# Mutations of a minibinder against a Bacillota PPC domain-containing protein

Target, a PPC domain-containing protein from Bacillota: MGYINIDVKRRFMGRFKYDNDLLQEINTFITSENIRSGEIRIIGAVKKARFGYFNQSTKEYKFIEKNEHMEILSAIGNISLKNGKPFPHVHITLADKDGNVFGGHLMEGTKIFAAEFVIVDYGENSLERVDDEFTGLQLWNL

Starting minibinder: GRIELTAEEADLLYFAAMHGRLRSRSIRAVTRRLKGVDPELIAQGIVDAWAARGLPEPSDQAQILEDLRRRFRN

Predicted starting complex, target first:
């Protein structure tokens, strides 16, 4: 088990703009505030969504598009470094009009209806993502 | 010049760049098809394929290009 001790530098409460792309808004915010380490929590609703799923057996990604209005039950993620740059890793959980639940890795193509966020900035102490030999994914270098 | 990527090829290359190395048959086939192609043309191909679908531009094009340079290094 690998970990680091980390403190909170700043906390933000806000909302992202109607009709904008959710992942693009996240990237714009973390870039503008120079957040190199942190956490993300979002609730709201989307006009449509796109997310991914990694099949551990085949090592194939499945890309899913939902072209309907849905509740954001959660968009939860972390902010760390990839090649020395801030990188948001976010999973999204959605519910449709009938209460069916789905989600995965948040991708561009998720259009905001309403998005209220809490983003926490941990400051300069961060983790770097590197290729993991066992999973083939980029994980924290611990 | 320009290159044309299918929707699936663009998404595979994007996801591999953002989330880790792929070892699937699909990404190996894409890598083989694009062998020798300038990584900047491939990066533009991803943007073009997404635009054709009404998707926004990828959020971190610099990181995507960096991964493509590693993957398609001569």
């Amino acid at each position: 088990m690998g970990y680091i001790n980390i403190d909170v530098k700043r906390r933000f409460m806000g909302r992202f703009k109607y009709d904008n792309d959710l992942l693009q808004e996240i990237n714009t915010f973390i870039t503008s505030e120079n957040i190199r380490s942190g956490e993300i929590r979002i609730i709201g609703a989307v006009k449509k969504a796109r997310f991914g799923y990694f099949n551990q057996s085949t090592k194939e990604y499945k890309f899913i598009e939902k072209n309907e209005h849905m509740e954001i039950l959660s968009a939860i993620g972390n902010i760390s470094l990839k090649n020395g740059k801030p990188f948001p890793h976010v999973h999204i959980t959605l519910a449709d009009k009938d209460g069916n639940v789905f989600g995965g890795h948040l991708m561009e193509g998720t259009k905001i209806f309403a998005a209220e966020f809490v983003i926490v900035d941990y400051g300069e102490n961060s983790l770097e993502r590197v290729d993991d030999e066992f999973t083939g994914l980029q994980l924290w270098n611990l | 010049g320009r290159i044309e990527l299918t929707a699936e090829e663009a998404d595979l290359l994007y996801f591999a760049a953002m989330h880790g190395r792929l070892r699937s048959r699909s990404i190996r086939a894409v890598t083989r098809r694009l062998k020798g192609v300038d990584p900047e043309l491939i990066a533009q191909g991803i943007v073009d394929a997404w635009a054709a679908r009404g998707l926004p531009e990828p959020s971190d094009q610099a990181q995507i290009l960096e991964d493509l340079r590693r993957r398609f290094r001569n």

All structures and binding outcomes described here come from computation, and none has been measured.

Round 1. D11→E, F15→L and R70→M are evaluated together, and predicted binding is far weaker than for the starting design, the first incumbent. In helix 1 of the incumbent, D11 forms a salt bridge with target R50, and F15 rests against target G52, Y61, F63 and H105. R70, in helix 4, only grazes target D131. The variant cannot be placed reliably. Leucine may fill the aromatic patch poorly, and the longer glutamate may misalign the salt bridge.

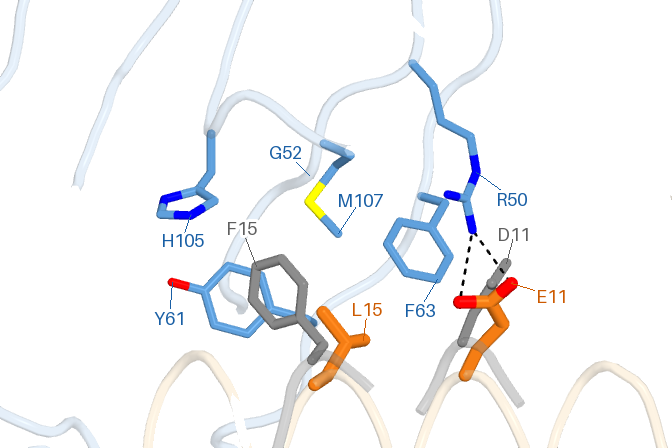
F15→L and D11→E near target R50, G52, Y61, F63 and H105, with old side chains gray, new ones orange and target residues blue. Throughout, dashed lines are the polar contacts of just the one model drawn; the text goes by what most predictions agree on, which may be fewer bonds.

Round 2. The L12→F, P58→G variant is predicted to be much less able to bind. In the incumbent, L12 of helix 1 lies against target F63, while loop residue P58 hardly reaches target E108. No dependable complex emerges. Phenylalanine could crowd F63, or glycine could loosen a loop that proline holds in shape.

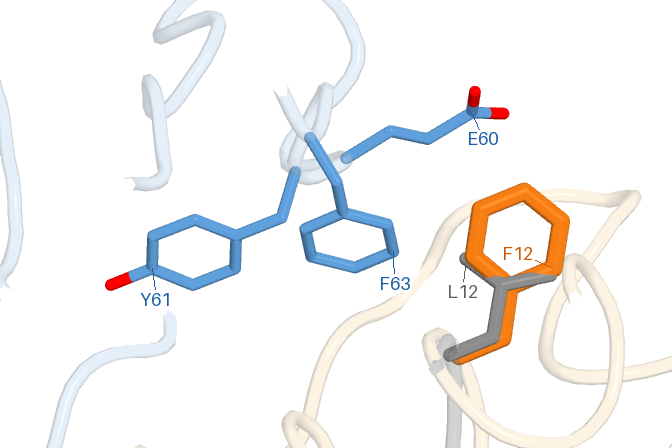
L12→F beside target E60, Y61 and F63.

Round 3. R25→Q with E66→D renders the binder about equally potent in the prediction, and the incumbent stays. Position 25, in helix 2, brushes target E60 with either side chain. Shortening E66 in helix 4 removes its packing against target N83, while binder R21 gains a salt bridge with target D131. Neither original side chain appears essential.

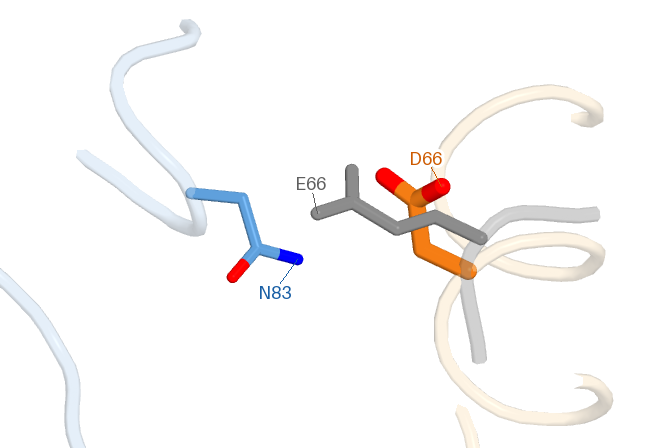
E66→D beside target N83.

Round 4. M18→R with A43→L pushes predicted binding upward, and both are carried forward. Arginine in helix 1 keeps methionine's packing against target F87, and position 18 adds hydrogen bonds to target K82, through its own backbone, and to the backbone of target P88. Arginine plausibly suits this site because its long stem can pack while its tip donates hydrogen bonds. L43, in helix 3, makes no lasting target contact, though an indirect contribution is possible.

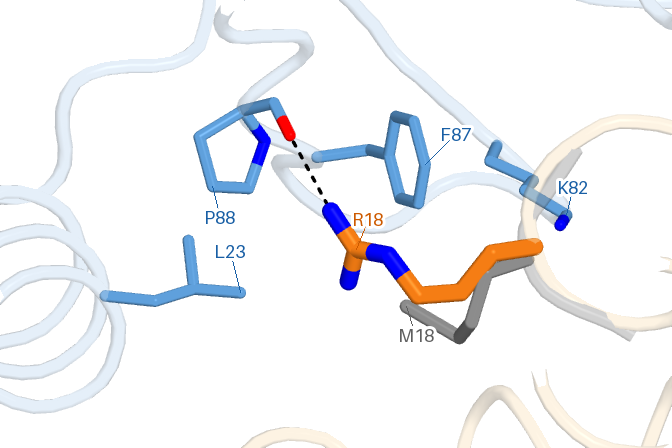
M18→R among target L23, K82, F87 and P88.

Round 5. For A16→V, I27→L and S59→Q, the predicted verdict is better, and all three enter the incumbent. Valine in helix 1 reaches target Y61, which alanine did not, probably extending the hydrophobic contact. In the loop, Q59 gives up serine's side-chain hydrogen bonds to target N27 and E108, but keeps the backbone bond to E108 and adds packing against it. Position 27, in helix 2, stays off the interface. The gain cannot be assigned to one mutation.

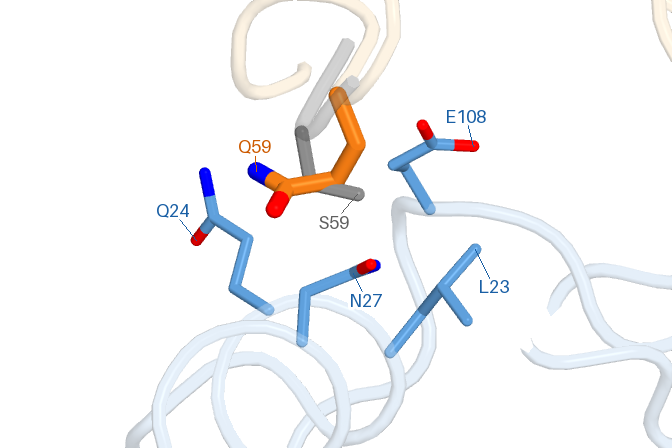
S59→Q among target L23, Q24, N27 and E108.

Round 6. The predicted outcome of R18→H with D60→S is a less stable complex than the incumbent's. Histidine retains the contacts with target K82 and F87 but loses the hydrogen bond to the P88 backbone, perhaps for lack of reach. Loop residue D60 only skims target N27 and F87, and serine makes no lasting contact.

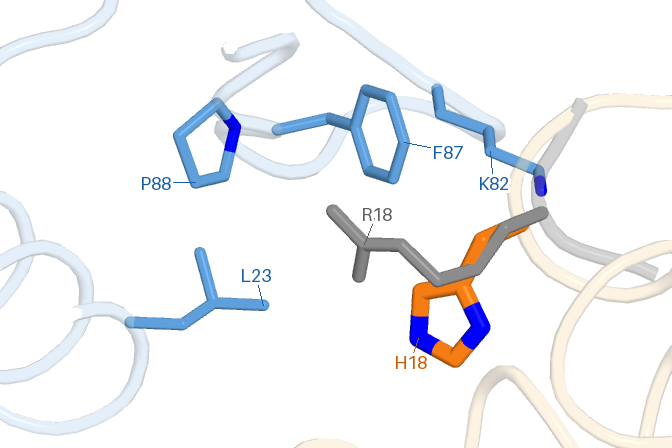
R18→H among target L23, K82, F87 and P88.

Round 7. F15→N and R21→Y are evaluated together, and predicted binding is far weaker. Asparagine still touches target Y61 and F63 but loses G52, Y53 and H105. Tyrosine at loop position 21 loses the backbone hydrogen bond with target G136. The binder shifts, and its L12 and V16 come away from target Y61. A small polar residue seems a poor substitute for a ring on this aromatic surface.

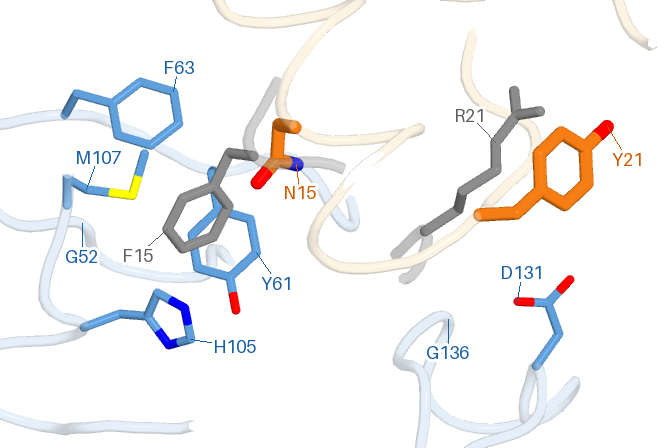
F15→N and R21→Y near target G52, Y61, F63, H105 and G136.

Round 8. The F15→L, R25→Q variant is expected to be much less able to bind, and it has no reliable placement. The incumbent's R25 bonds to target E60 through its backbone, which glutamine could also do, and R25→Q was tolerated in round 3. Suspicion therefore falls on F15→L, suggesting that hydrophobicity alone cannot replace the broad, flat ring.

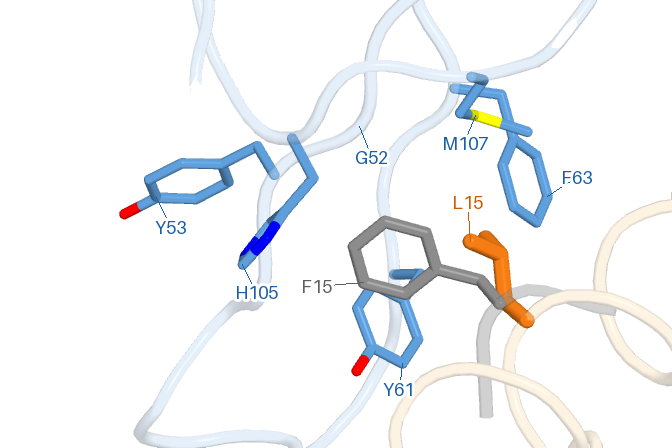
F15→L among target G52, Y53, Y61, F63, H105 and M107.

Round 9. R18→S, R23→I and R53→K render the binder far less potent in the prediction, with no dependable complex. Serine is probably too short to reproduce R18's contacts with target F87 and P88. Loop residue R23 only grazes target F54 and K59. R53, in helix 3, forms a salt bridge with target E65 close to the like-charged R50, and lysine keeps the charge but changes the geometry.

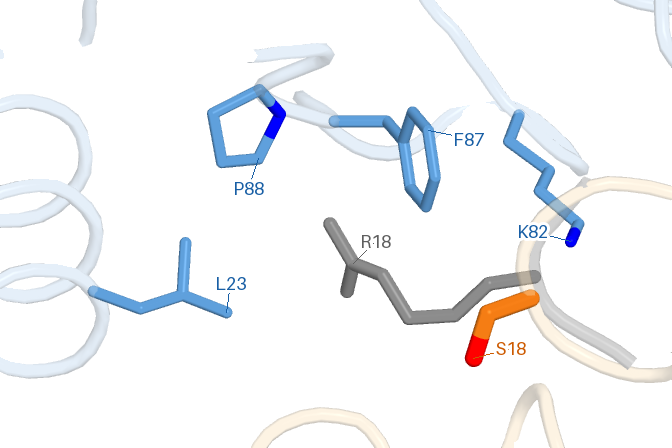
R18→S, laid onto the earlier design's pose, near target L23, K82, F87 and P88.

Round 10. H19→S, R21→V and Q63→W push predicted binding downward. Serine in helix 1 keeps the backbone hydrogen bond with target Q138 but loses histidine's packing against H105. Valine loses the backbone bond with target G136. Tryptophan in helix 4 lies against target K82 and K85 but forfeits glutamine's hydrogen bond to the K82 backbone. The added bulk apparently does not repay these losses.

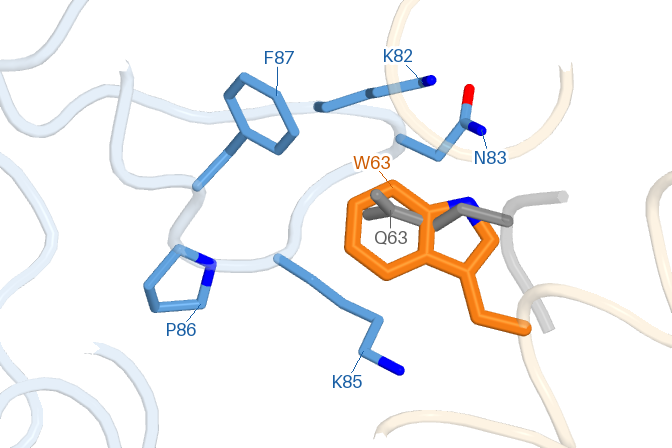
Q63→W near target K82, N83, K85 and F87.

Round 11. For A17→V, R53→V and E57→Q, the predicted verdict is far worse. Position 17, in helix 1, keeps its backbone hydrogen bond to target K82, and loop residue Q57 gains one to target Q24. V53 loses the salt bridge with target E65, and binder L12, Y14 and F15 each shed some packing. The lost bridge may matter, as may placing β-branched valines in helices.

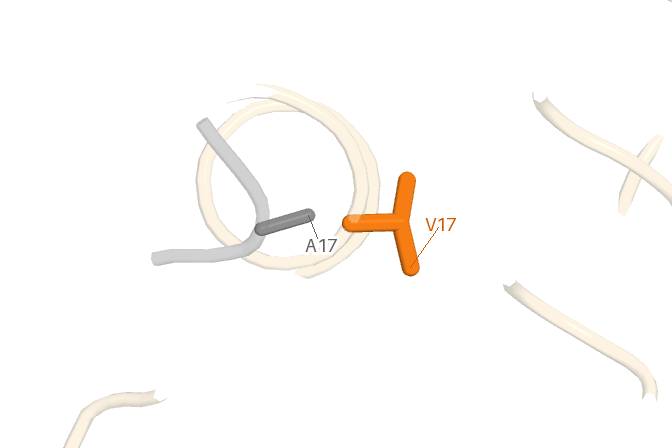
A17→V, with no target residue near enough to be drawn.

Round 12. The predicted outcome of L55→P with E66→R is a greatly destabilized complex, which cannot be modelled reliably. In the incumbent, loop residue L55 leans on target R50, and E66 hydrogen-bonds to target N83. Proline may distort the loop, while arginine reverses a charge near target K82 and K85.

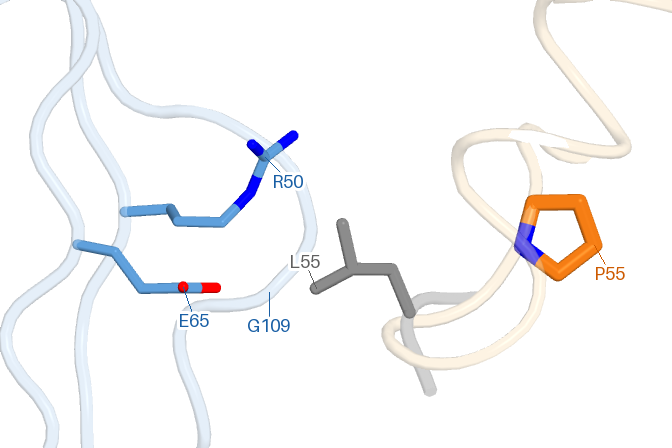
L55→P, laid onto the earlier design's pose, near target R50, E65 and G109.

Round 13. Y14→F and R21→K are evaluated together, and predicted binding is weaker. Without its hydroxyl, position 14 in helix 1 loses the hydrogen bond to target E108, and its packing against M107 also goes. Lysine preserves the backbone bond with target G136, so the missing donor at position 14 is the likelier cause.

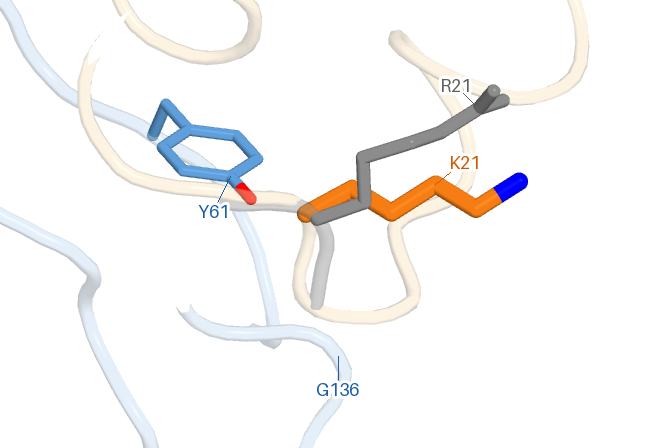
R21→K beside target Y61 and G136.

Round 14. The Y14→W, I64→L variant is predicted to be better able to bind and becomes the incumbent. Tryptophan keeps the packing against target M107 and E108, still hydrogen-bonds to E108, and extends to target L23. Together with round 13, this suggests that the site favors a large ring bearing a donor. Position 64, in helix 4, remains off the interface, although its effect is not tested separately.

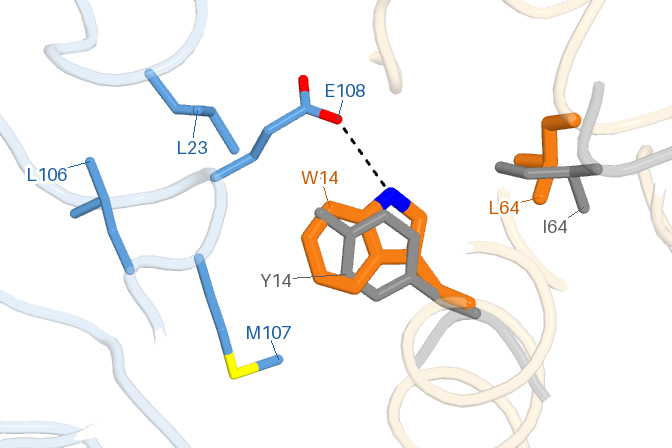
Y14→W and I64→L, with target L23, L106, M107 and E108.

Round 15. F15→K with R53→L renders the binder far less potent in the prediction, and no reliable placement is found. Lysine puts a charge where the ring meets target G52, Y61, F63, H105 and M107, and leucine cannot form a salt bridge with target E65. Either could account for the loss.

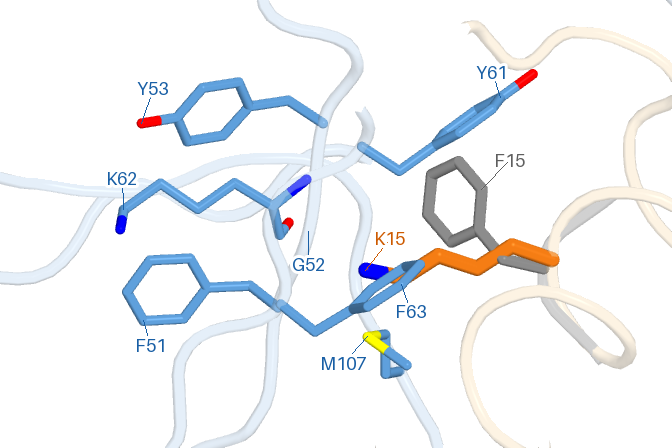
F15→K, laid onto the earlier design's pose, near target G52, Y61, F63 and M107.

Round 16. R18→I with H19→Q pushes predicted binding sharply downward. Isoleucine keeps only the backbone bond to target K82, losing L23, F87 and P88. Glutamine hydrogen-bonds to target H105 but loses the packing there and the backbone bond with Q138. Binder R21 gains a salt bridge with target D131, which apparently cannot offset the weakened hold of helix 1.

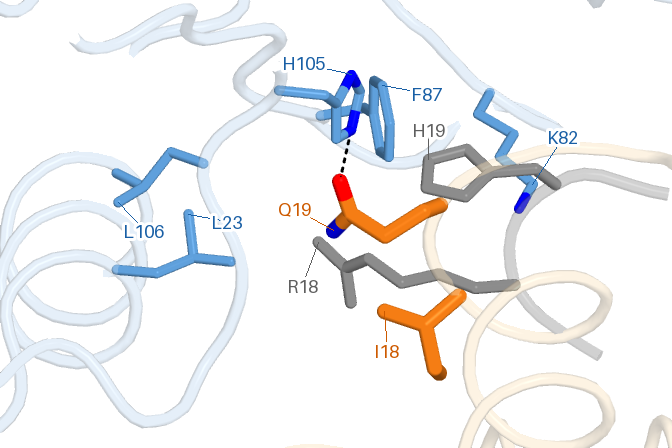
H19→Q and R18→I, with the old binder laid onto the new pose, near target L23, K82, F87 and H105.

Round 17. For R53→W with R71→Y, the predicted verdict is far worse, with no dependable complex. The incumbent's R53 pairs with target E65, and R71, in helix 4, with target D131. Neutral aromatic residues can form neither salt bridge, which may explain the decline.

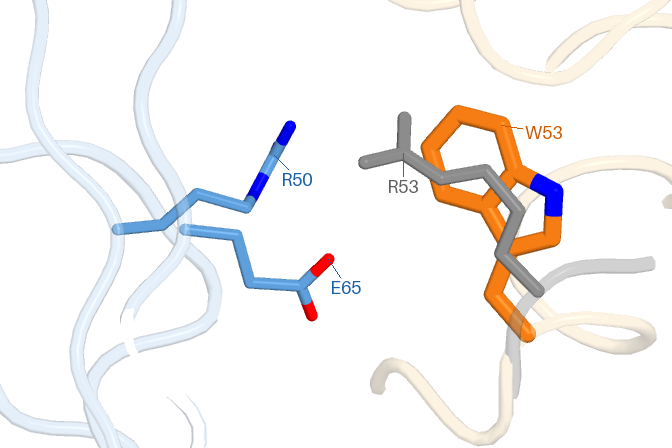
R53→W beside target R50 and E65.

Round 18. The predicted outcome of S26→H with E66→S is an essentially unchanged complex, so the incumbent stays. Histidine in helix 2 keeps the backbone hydrogen bond to target E60 but loses serine's side-chain bond. Binder S24 gains a hydrogen bond to E60, perhaps compensating. Position 66 only brushes target N83 before and after.

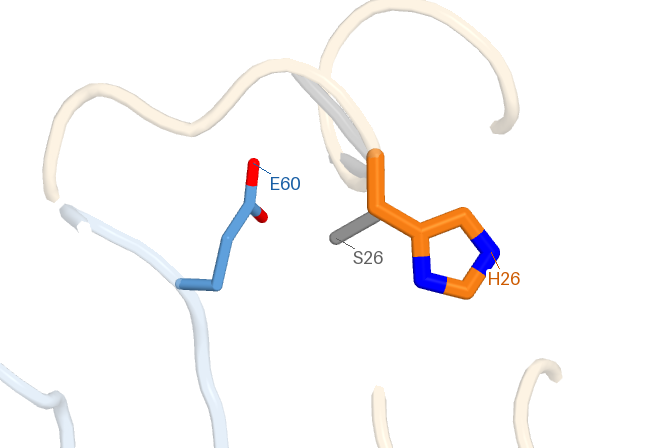
S26→H beside target E60.

The best design is that of round 14. It carries Y14→W, A16→V, M18→R, I27→L, A43→L, S59→Q and I64→L, has a confidently modelled interface, and is predicted to bind far better than the starting design.

Final sequence: GRIELTAEEADLLWFVARHGRLRSRSLRAVTRRLKGVDPELILQGIVDAWAARGLPEPQDQAQLLEDLRRRFRN

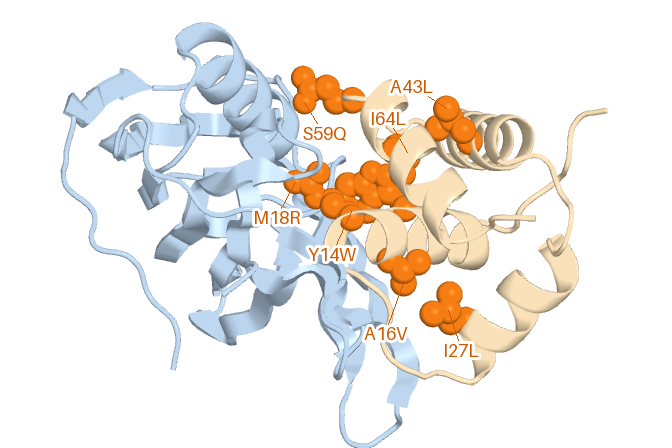
The final complex, with the target pale blue, the binder pale orange and side chains that differ from the start as orange spheres.

The predictions favor an interface carried by binder helix 1, although every round combines mutations and individual preferences are inferred. They favor phenylalanine at 15 against target Y61, F63 and H105, with modest aliphatic residues at 12 and 16. Position 14 suits a large aromatic donor for target L23, M107 and E108. Position 18 suits arginine, which packs against target F87 and reaches the P88 backbone, and position 19 suits histidine against target H105.

Around this core, the favored designs keep binder D11, R53 and R71 paired with target R50, E65 and D131, place glutamine at 59 beside target Q24 and N27, and preserve backbone bonds to target G136 and Q138. Binder positions 25, 26 and 66 tolerate the neutral or conservative polar replacements tried. The predictions disfavor non-aromatic residues at 15, shorter ones at 18, removal of the donor at 14, replacement of R53, and probably adding or removing proline in the loop spanning binder positions 55 to 58.